Fitting a nanobody to an ArsR family regulator

The surface this nanobody covers is a patch of beta strands and adjoining loops on an ArsR family transcriptional regulator from Thermoprotei. It mixes hydrophobic side chains with polar and charged ones, along with some exposed backbone.

Target sequence: MVLKISKSNILKIILDELEEAGGAMRDKDLFEILRRDIPDLSMKEFIRYLLILEFNGCIDVSTIGENLRAVNLIKKCQEKEESSSEEES

Starting nanobody (VHH) sequence: QVQLQESGGGLVQPGGSLRLSCAASGRTDGIIFMSWFRQAPGKEREFVAVAFVAHPAQFYADSVQGRFTVSRDDAKNTVYLQMNSLKPEDTAVYYCAIIVRRSTGEQEKYWGQGTQVTVSS

Structure prediction before any mutation:
């Protein structure tokens, strides 16, 4: 049974997977891992989620070489999250 | 402007080991990752390994997985490639490459001049 997963939950899953992988993953590998939990995830949706995270400064998508792209977690996004928590306090 | 200087290449017998180094100098703030590529005569340049500055993540080409290890010294802006169990098919010019993100958000790619590795009996 596949559970319906919200947009914000999917973004968190992506960030968590990147952190567990040591801070970066190949885009292809990240997609395959997410599909294990979200079998209905399309490549279009995946790209859209990456664009959202990149626009918000949470990840960097870089071409390392031919046919090799990396999704790289940015410490600045994690620091922004902590800074927002500090502002509340 | 960034300058990359590779070193450590040479001639080695099959099964042997070499350690390559690549030092980055100049405007090195904002390096995202440091990587190794190689090019055999008459062939296209191919990816070998990459290390990230902000994370411990590392990727390897399938052909070198388990034999090569990439590492970095942050204080020196230097990346290393430890090459063990070398095979004749590893013979190539090895290049260092980096990506730098500038304060404008633009990414700039820089290449070293290369260092020759020859594996021959």

None of these binders has been made or tested, so every structure and binding effect here is a prediction. Residues are numbered sequentially along each chain, not by an antibody scheme. At each step, a script makes one or more swaps in the working design, meaning the best nanobody so far, and the variant is compared with that design.

Q: In CDR1, I32 grazes the target's D60, S62 and N72. In CDR2, A57 rests on target G22 and A24 and shares a backbone hydrogen bond with G22. Does I32Q with A57R leave binding intact?

A: No, predicted binding is badly impaired, and the variant finds no reliable position on the target. Arginine may be too large to sit so close to the target's loop, but the two swaps cannot be judged separately.

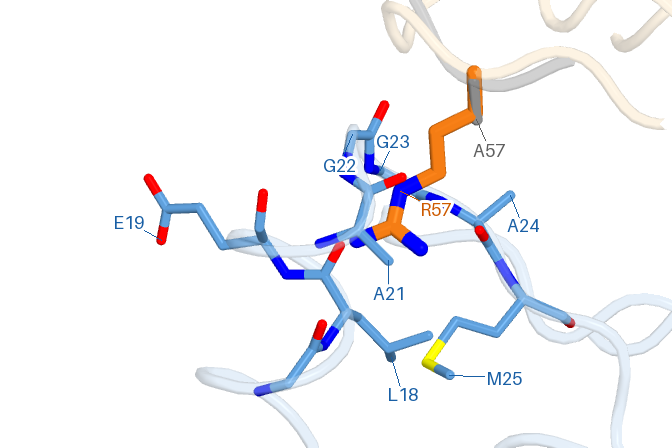
A57R overlaid on the earlier pose, with the old side chain gray, the new one orange, and target residues including A21, G22, G23 and A24 blue. The close-ups each come from a single predicted structure, whose polar contacts are dashed; the text counts only contacts that most of the models share.

Q: A54 in CDR2 has no lasting contact with the target. What does A54G do to the strength of the complex?

A: It weakens the modelled complex sharply, leaving no convincing bound arrangement. Contacts do not explain this, though glycine's flexibility may unsettle the loop.

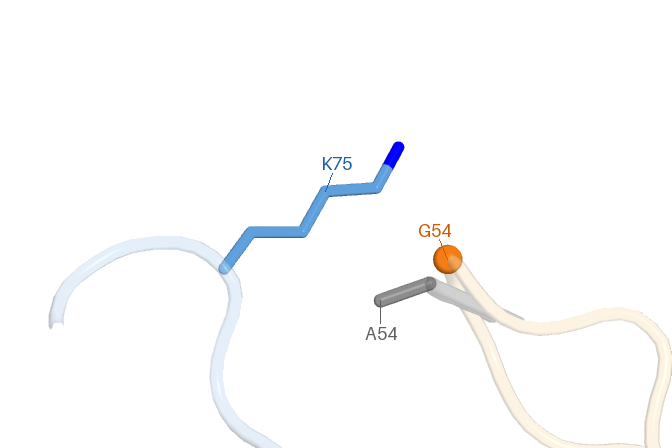
A54G overlaid on the earlier pose, near target K75.

Q: H55 in CDR2 lies against target G23 and L73 and hydrogen bonds to the L73 backbone. Might the H55N variant be expected to bind more poorly?

A: No; it is predicted to bind far better, and H55N enters the working design. Asparagine keeps the bond to target L73 and adds bonds to the G23 backbone and to N72, while the binder's Q107 loses its bond to target D60. The compact amide probably fits these backbone groups better than the histidine ring does.

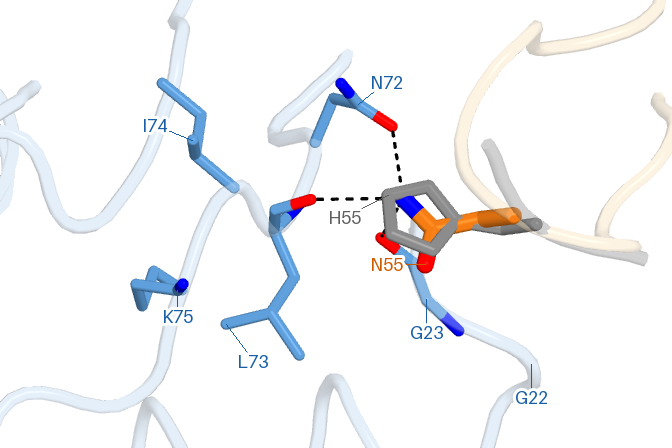
H55N among target G22, G23, N72 and L73.

Q: The binder's N55 now links target G23, N72 and L73, and A57 still sits on target G22 and A24. Does N55D with A57T leave binding intact?

A: No, computed binding falls steeply, with no dependable pose. Aspartate lacks the amide hydrogens that asparagine can donate to backbone carbonyls, which is a plausible cause, although the threonine may contribute.

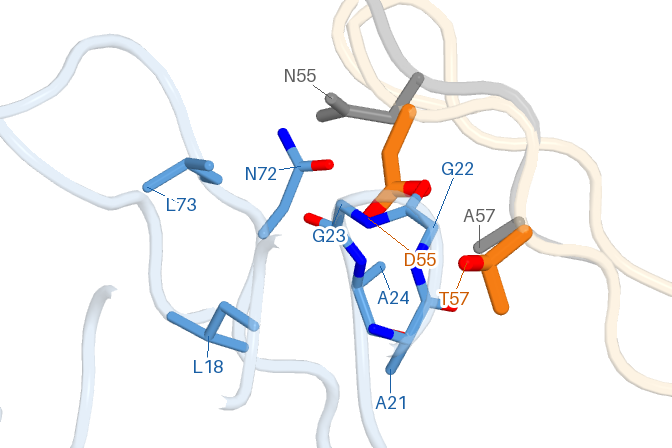
N55D and A57T overlaid on the earlier pose, by target G22, G23, A24, N72 and L73.

Q: T28 in CDR1 makes no steady contact with the target. What does T28I do to the strength of the complex?

A: Nothing notable in the prediction, and the working design keeps threonine. Isoleucine also stays clear of the target, which probably explains the indifference. Elsewhere, the binder's Q107 settles against target S62.

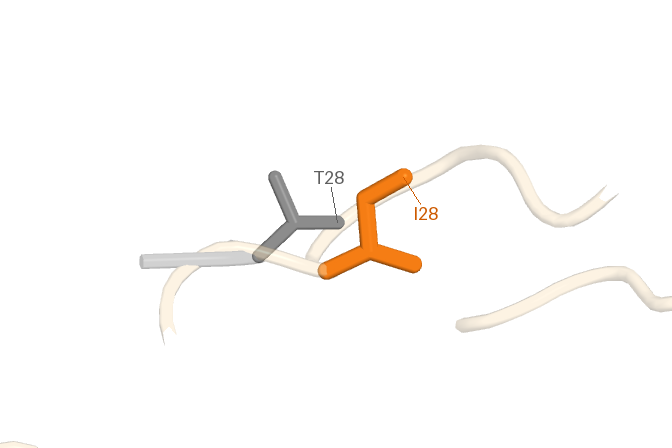
T28I, with no target residue near enough to draw.

Q: F52 in CDR2 covers target A24, A70 and N72. Might the F52Y variant be expected to bind more poorly?

A: Yes, much poorer binding is expected, and the nanobody can no longer be placed with confidence. Tyrosine adds only a hydroxyl, so the ring's tip may face a spot with no room or partner for one.

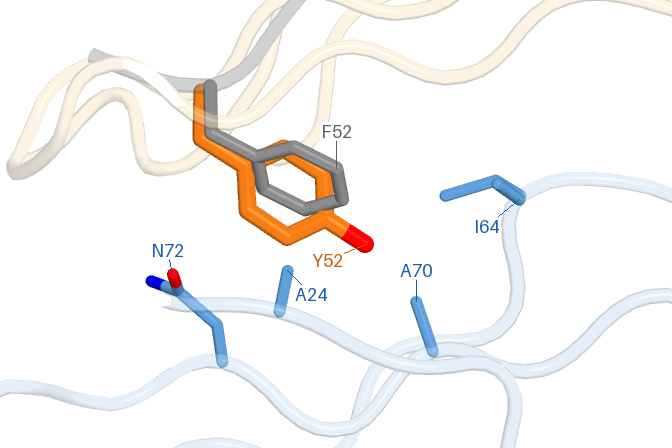
F52Y beside target A24, I64, A70 and N72.

Q: Does F52S, which removes that same ring from target A24, A70 and N72, leave binding intact?

A: Yes, predicted binding is essentially untouched, though the swap is not carried forward. Serine hydrogen bonds to target N72, and the binder's F33 takes up contact with A24, A70 and N72, while its F59 leaves target I64. A neighbouring ring seems able to cover for a smaller residue here.

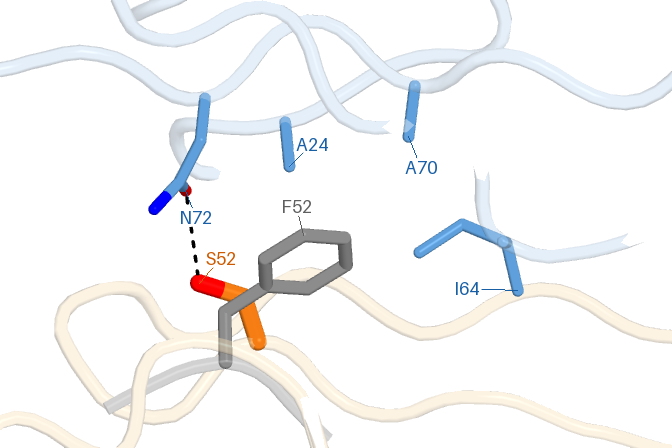
F52S beside target A24, I64, A70 and N72.

Q: F59 in CDR2 nestles among target A24, M25, R26, I64 and A70. What does F59Y do to the strength of the complex?

A: It greatly weakens the predicted complex, and no trustworthy pose emerges. These largely nonpolar surroundings probably cannot accommodate the added hydroxyl.

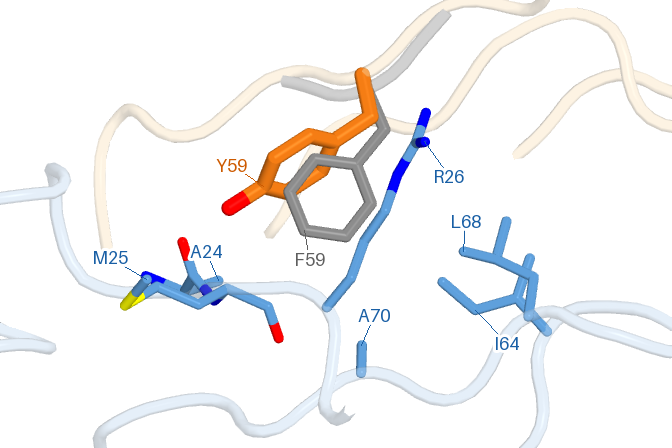
F59Y overlaid on the earlier pose, among target A24, M25, R26, I64 and A70.

Q: P56 in CDR2 leans on target G22, while F59 occupies the patch around target M25 and R26. Might a variant with P56N and F59A be expected to bind more poorly?

A: Yes, far poorer binding is expected, with no clear docking position. Alanine would leave the ring's space mostly empty, and losing proline could loosen the loop. Either or both may be responsible.

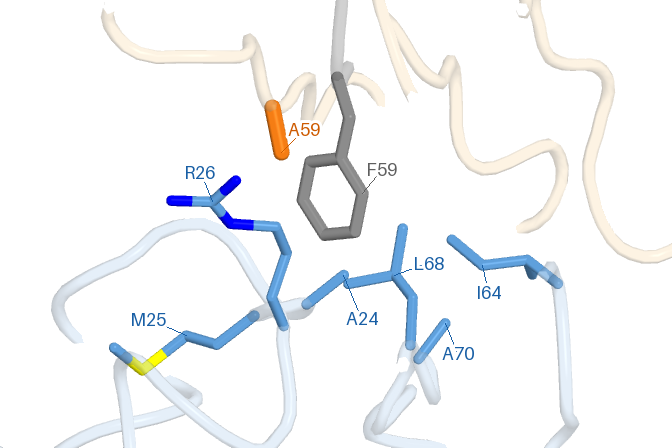
F59A among target A24, M25, R26, I64 and A70.

Q: In CDR3, I99 only brushes target T63, and T104 has no regular partner. Does I99R with T104P leave binding intact?

A: Yes, and it improves predicted binding, so both swaps join the working design. R99 hydrogen bonds to the backbone of target T63, and P104 rests on target F55. CDR2 gives up some contact: F52 with target A70, N55 with target N72, and P56 with target G22. Arginine's reach and proline's rigid, nonpolar ring may both help, but neither is tested alone.

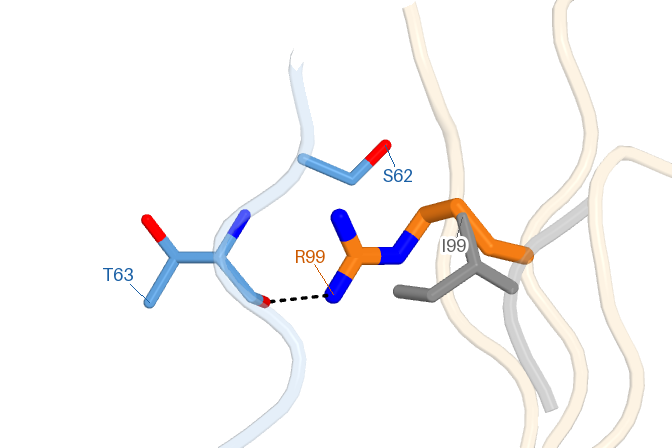
I99R next to target S62 and T63.

Q: F33 in CDR1 presses on target S62 and I64, and the binder's F59 now touches target A24, M25 and L68. What does F33W with F59Y do to the strength of the complex?

A: It weakens the computed complex severely, leaving its geometry uncertain. F59Y is already damaging by itself in an earlier step and could account for this, so we learn little about the tryptophan.

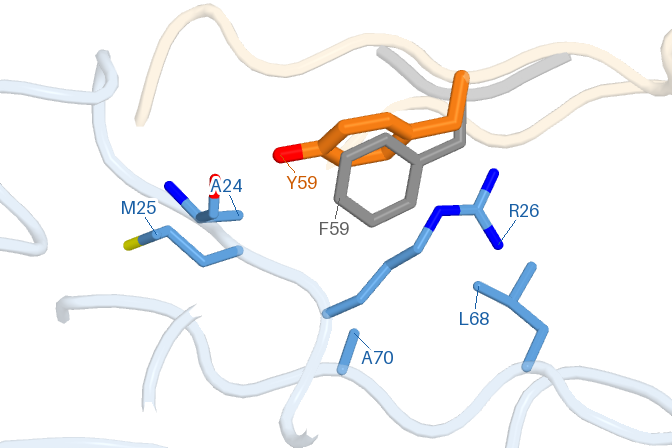
F59Y overlaid on the earlier pose, near target A24, M25, R26 and L68.

Q: R101 in CDR3 forms a salt bridge with target D60 and lies along target I74. Might the R101S variant be expected to bind more poorly?

A: Yes, poorer binding is expected. Serine holds no steady contact, and the binder's R99 and Q107 lose their bonds to the backbone of target T63 and V61. Q107 gains a bond to target D60, and the binder's E44 is no longer close to the like-charged target E66, but these changes apparently cannot make up for losing the long, positive side chain.

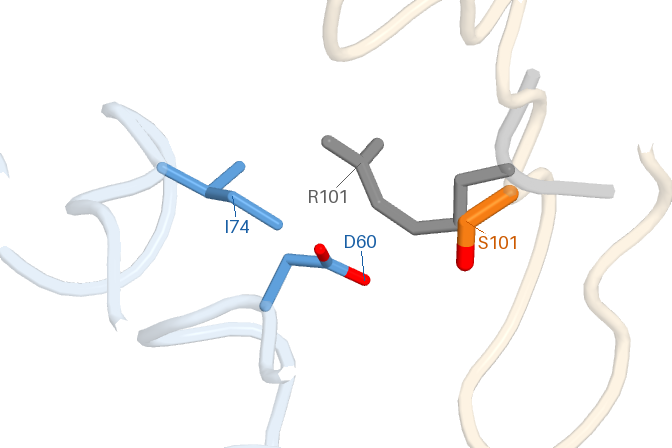
R101S facing target D60 and I74.

Q: G105 in CDR3 just skims target E54 and F55. Does G105F leave binding intact?

A: Yes, modelled binding is about the same, and glycine stays. The new ring meets target F55, and the binder's F52, A54 and R99 gain contacts with target I64, I74 and S62 respectively. However, its Q107 loses the bond to the target's V61 backbone, so gains and losses may cancel.

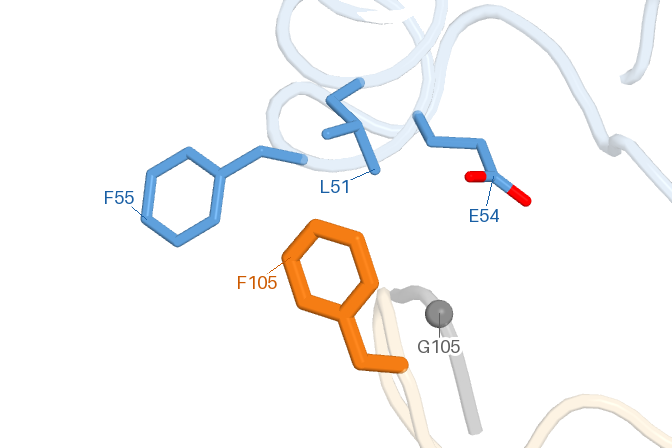
G105F near target L51, E54 and F55.

Q: The binder's N55 bonds to the backbone of target G23 and L73, while its G105 lies at the fringe of target E54 and F55. What does N55P with G105N do to the strength of the complex?

A: It weakens it drastically in the prediction, and no credible pose remains. Proline cannot make asparagine's hydrogen bonds and may distort CDR2, which makes it the likelier cause, though G105N is not ruled out.

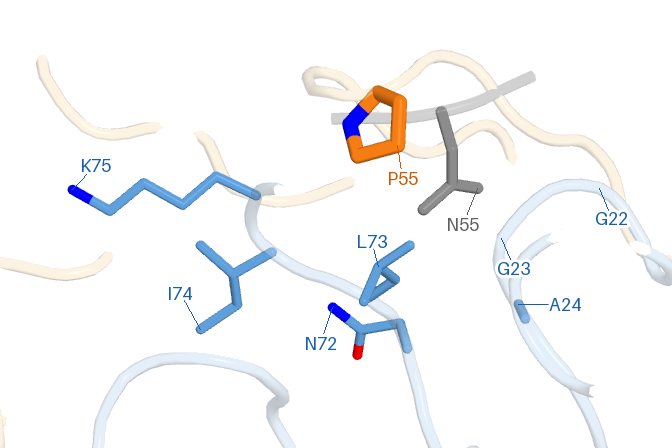
N55P among target G22, G23, N72 and L73.

Q: I32 in CDR1 now sits against target D60. Might the I32R variant be expected to bind more poorly?

A: Yes, it is predicted to bind far more poorly, even though arginine forms a salt bridge with target D60 and touches I74. Other contacts appear too, but the binder's P104 leaves target F55 and its Q107 loses the bond to target V61. The contacts do not clearly explain so large a drop. Perhaps a second arginine at D60 crowds the binder's R101 and disturbs CDR3.

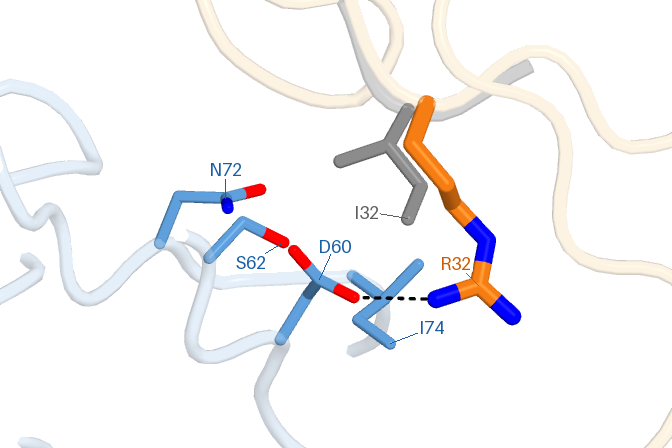
I32R with target D60, S62, N72 and I74.

Q: At this point, A57 in CDR2 rests only on target A24. Does A57V leave binding intact?

A: Yes, and predicted binding improves, so the working design takes A57V. Valine touches both G22 and A24 of the target, and the binder's F59 trades target A24 for R26. A slightly larger nonpolar side chain probably fills spare room beside the loop. The arginine and threonine tried here earlier are much longer or more polar, but each comes paired with another swap.

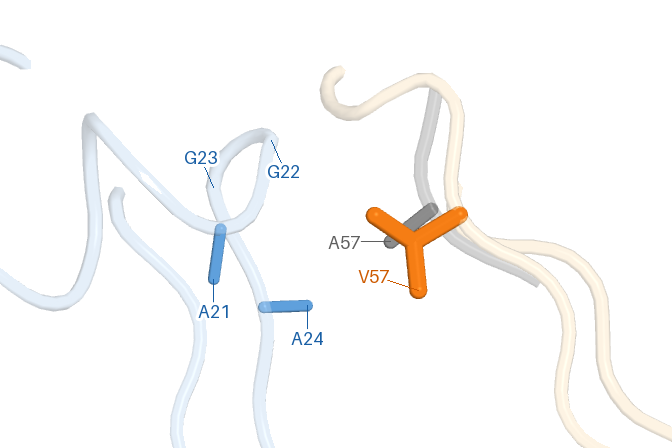
A57V against target A21, G22, G23 and A24.

Q: The binder's F59 now lies against target M25, R26 and L68. What does F59L do to the strength of the complex?

A: It weakens the modelled complex greatly. Leucine makes only glancing contact with target R26 and L68, which suggests that this site needs the reach and flat shape of the ring as well as its hydrophobicity.

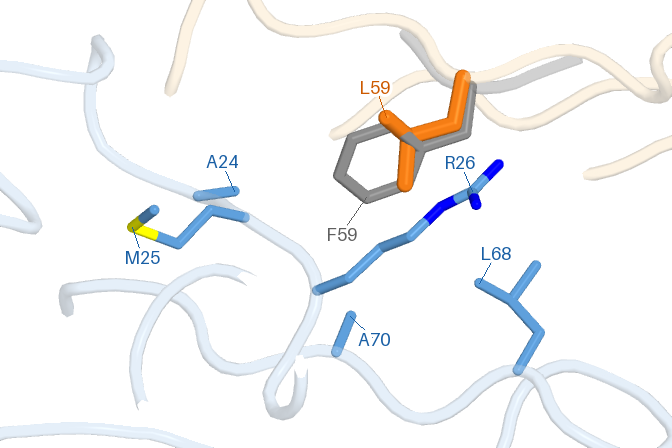
F59L among target A24, M25, R26, L68 and A70.

The best design overall carries H55N, A57V, I99R and T104P. It is predicted to bind far better than the starting nanobody, and its interface is modelled with confidence.

Final sequence: QVQLQESGGGLVQPGGSLRLSCAASGRTDGIIFMSWFRQAPGKEREFVAVAFVANPVQFYADSVQGRFTVSRDDAKNTVYLQMNSLKPEDTAVYYCAIRVRRSPGEQEKYWGQGTQVTVSS

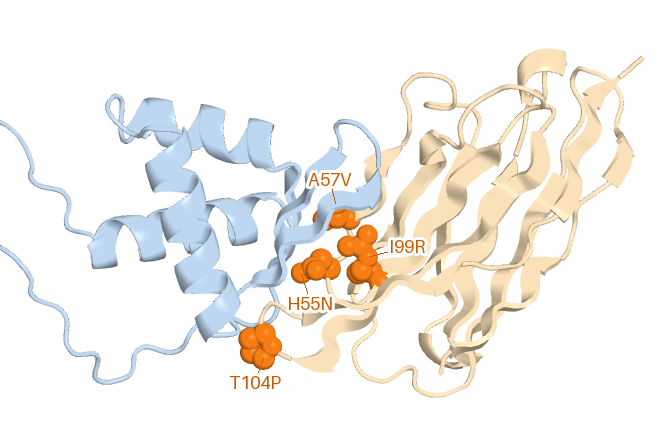
The whole final complex, with the target pale blue, the binder pale orange, and side chains that differ from the start as orange spheres.

So what does this target want from a binder? In CDR2, the predictions favor asparagine at 55 to hydrogen bond with the backbone of target G23 and L73, a compact hydrophobic valine at 57 against target G22 and A24, and phenylalanine at 59 against target M25, R26 and L68. Position 52 accepts either phenylalanine or serine. The binder's F33, F37, F47 and V50 form a hydrophobic cluster around target I64, although no step tests any of them alone.

In CDR3, the predictions favor arginine at 101 to pair with target D60. They also favor R99 and P104 taken together, the first reaching the backbone of target T63 and the second lying on target F55 and G57. The binder's Q107 adds hydrogen bonds to target V61 and S62.

The swaps to avoid in the binder, on these predictions, are tyrosine at 52 or 59, leucine at 59, glycine at 54, arginine at 32 and serine at 101. Extra hydrophobic bulk at 28 or 105 brings no notable gain, so the computed preference is for side chains that fit closely and satisfy the target's exposed backbone.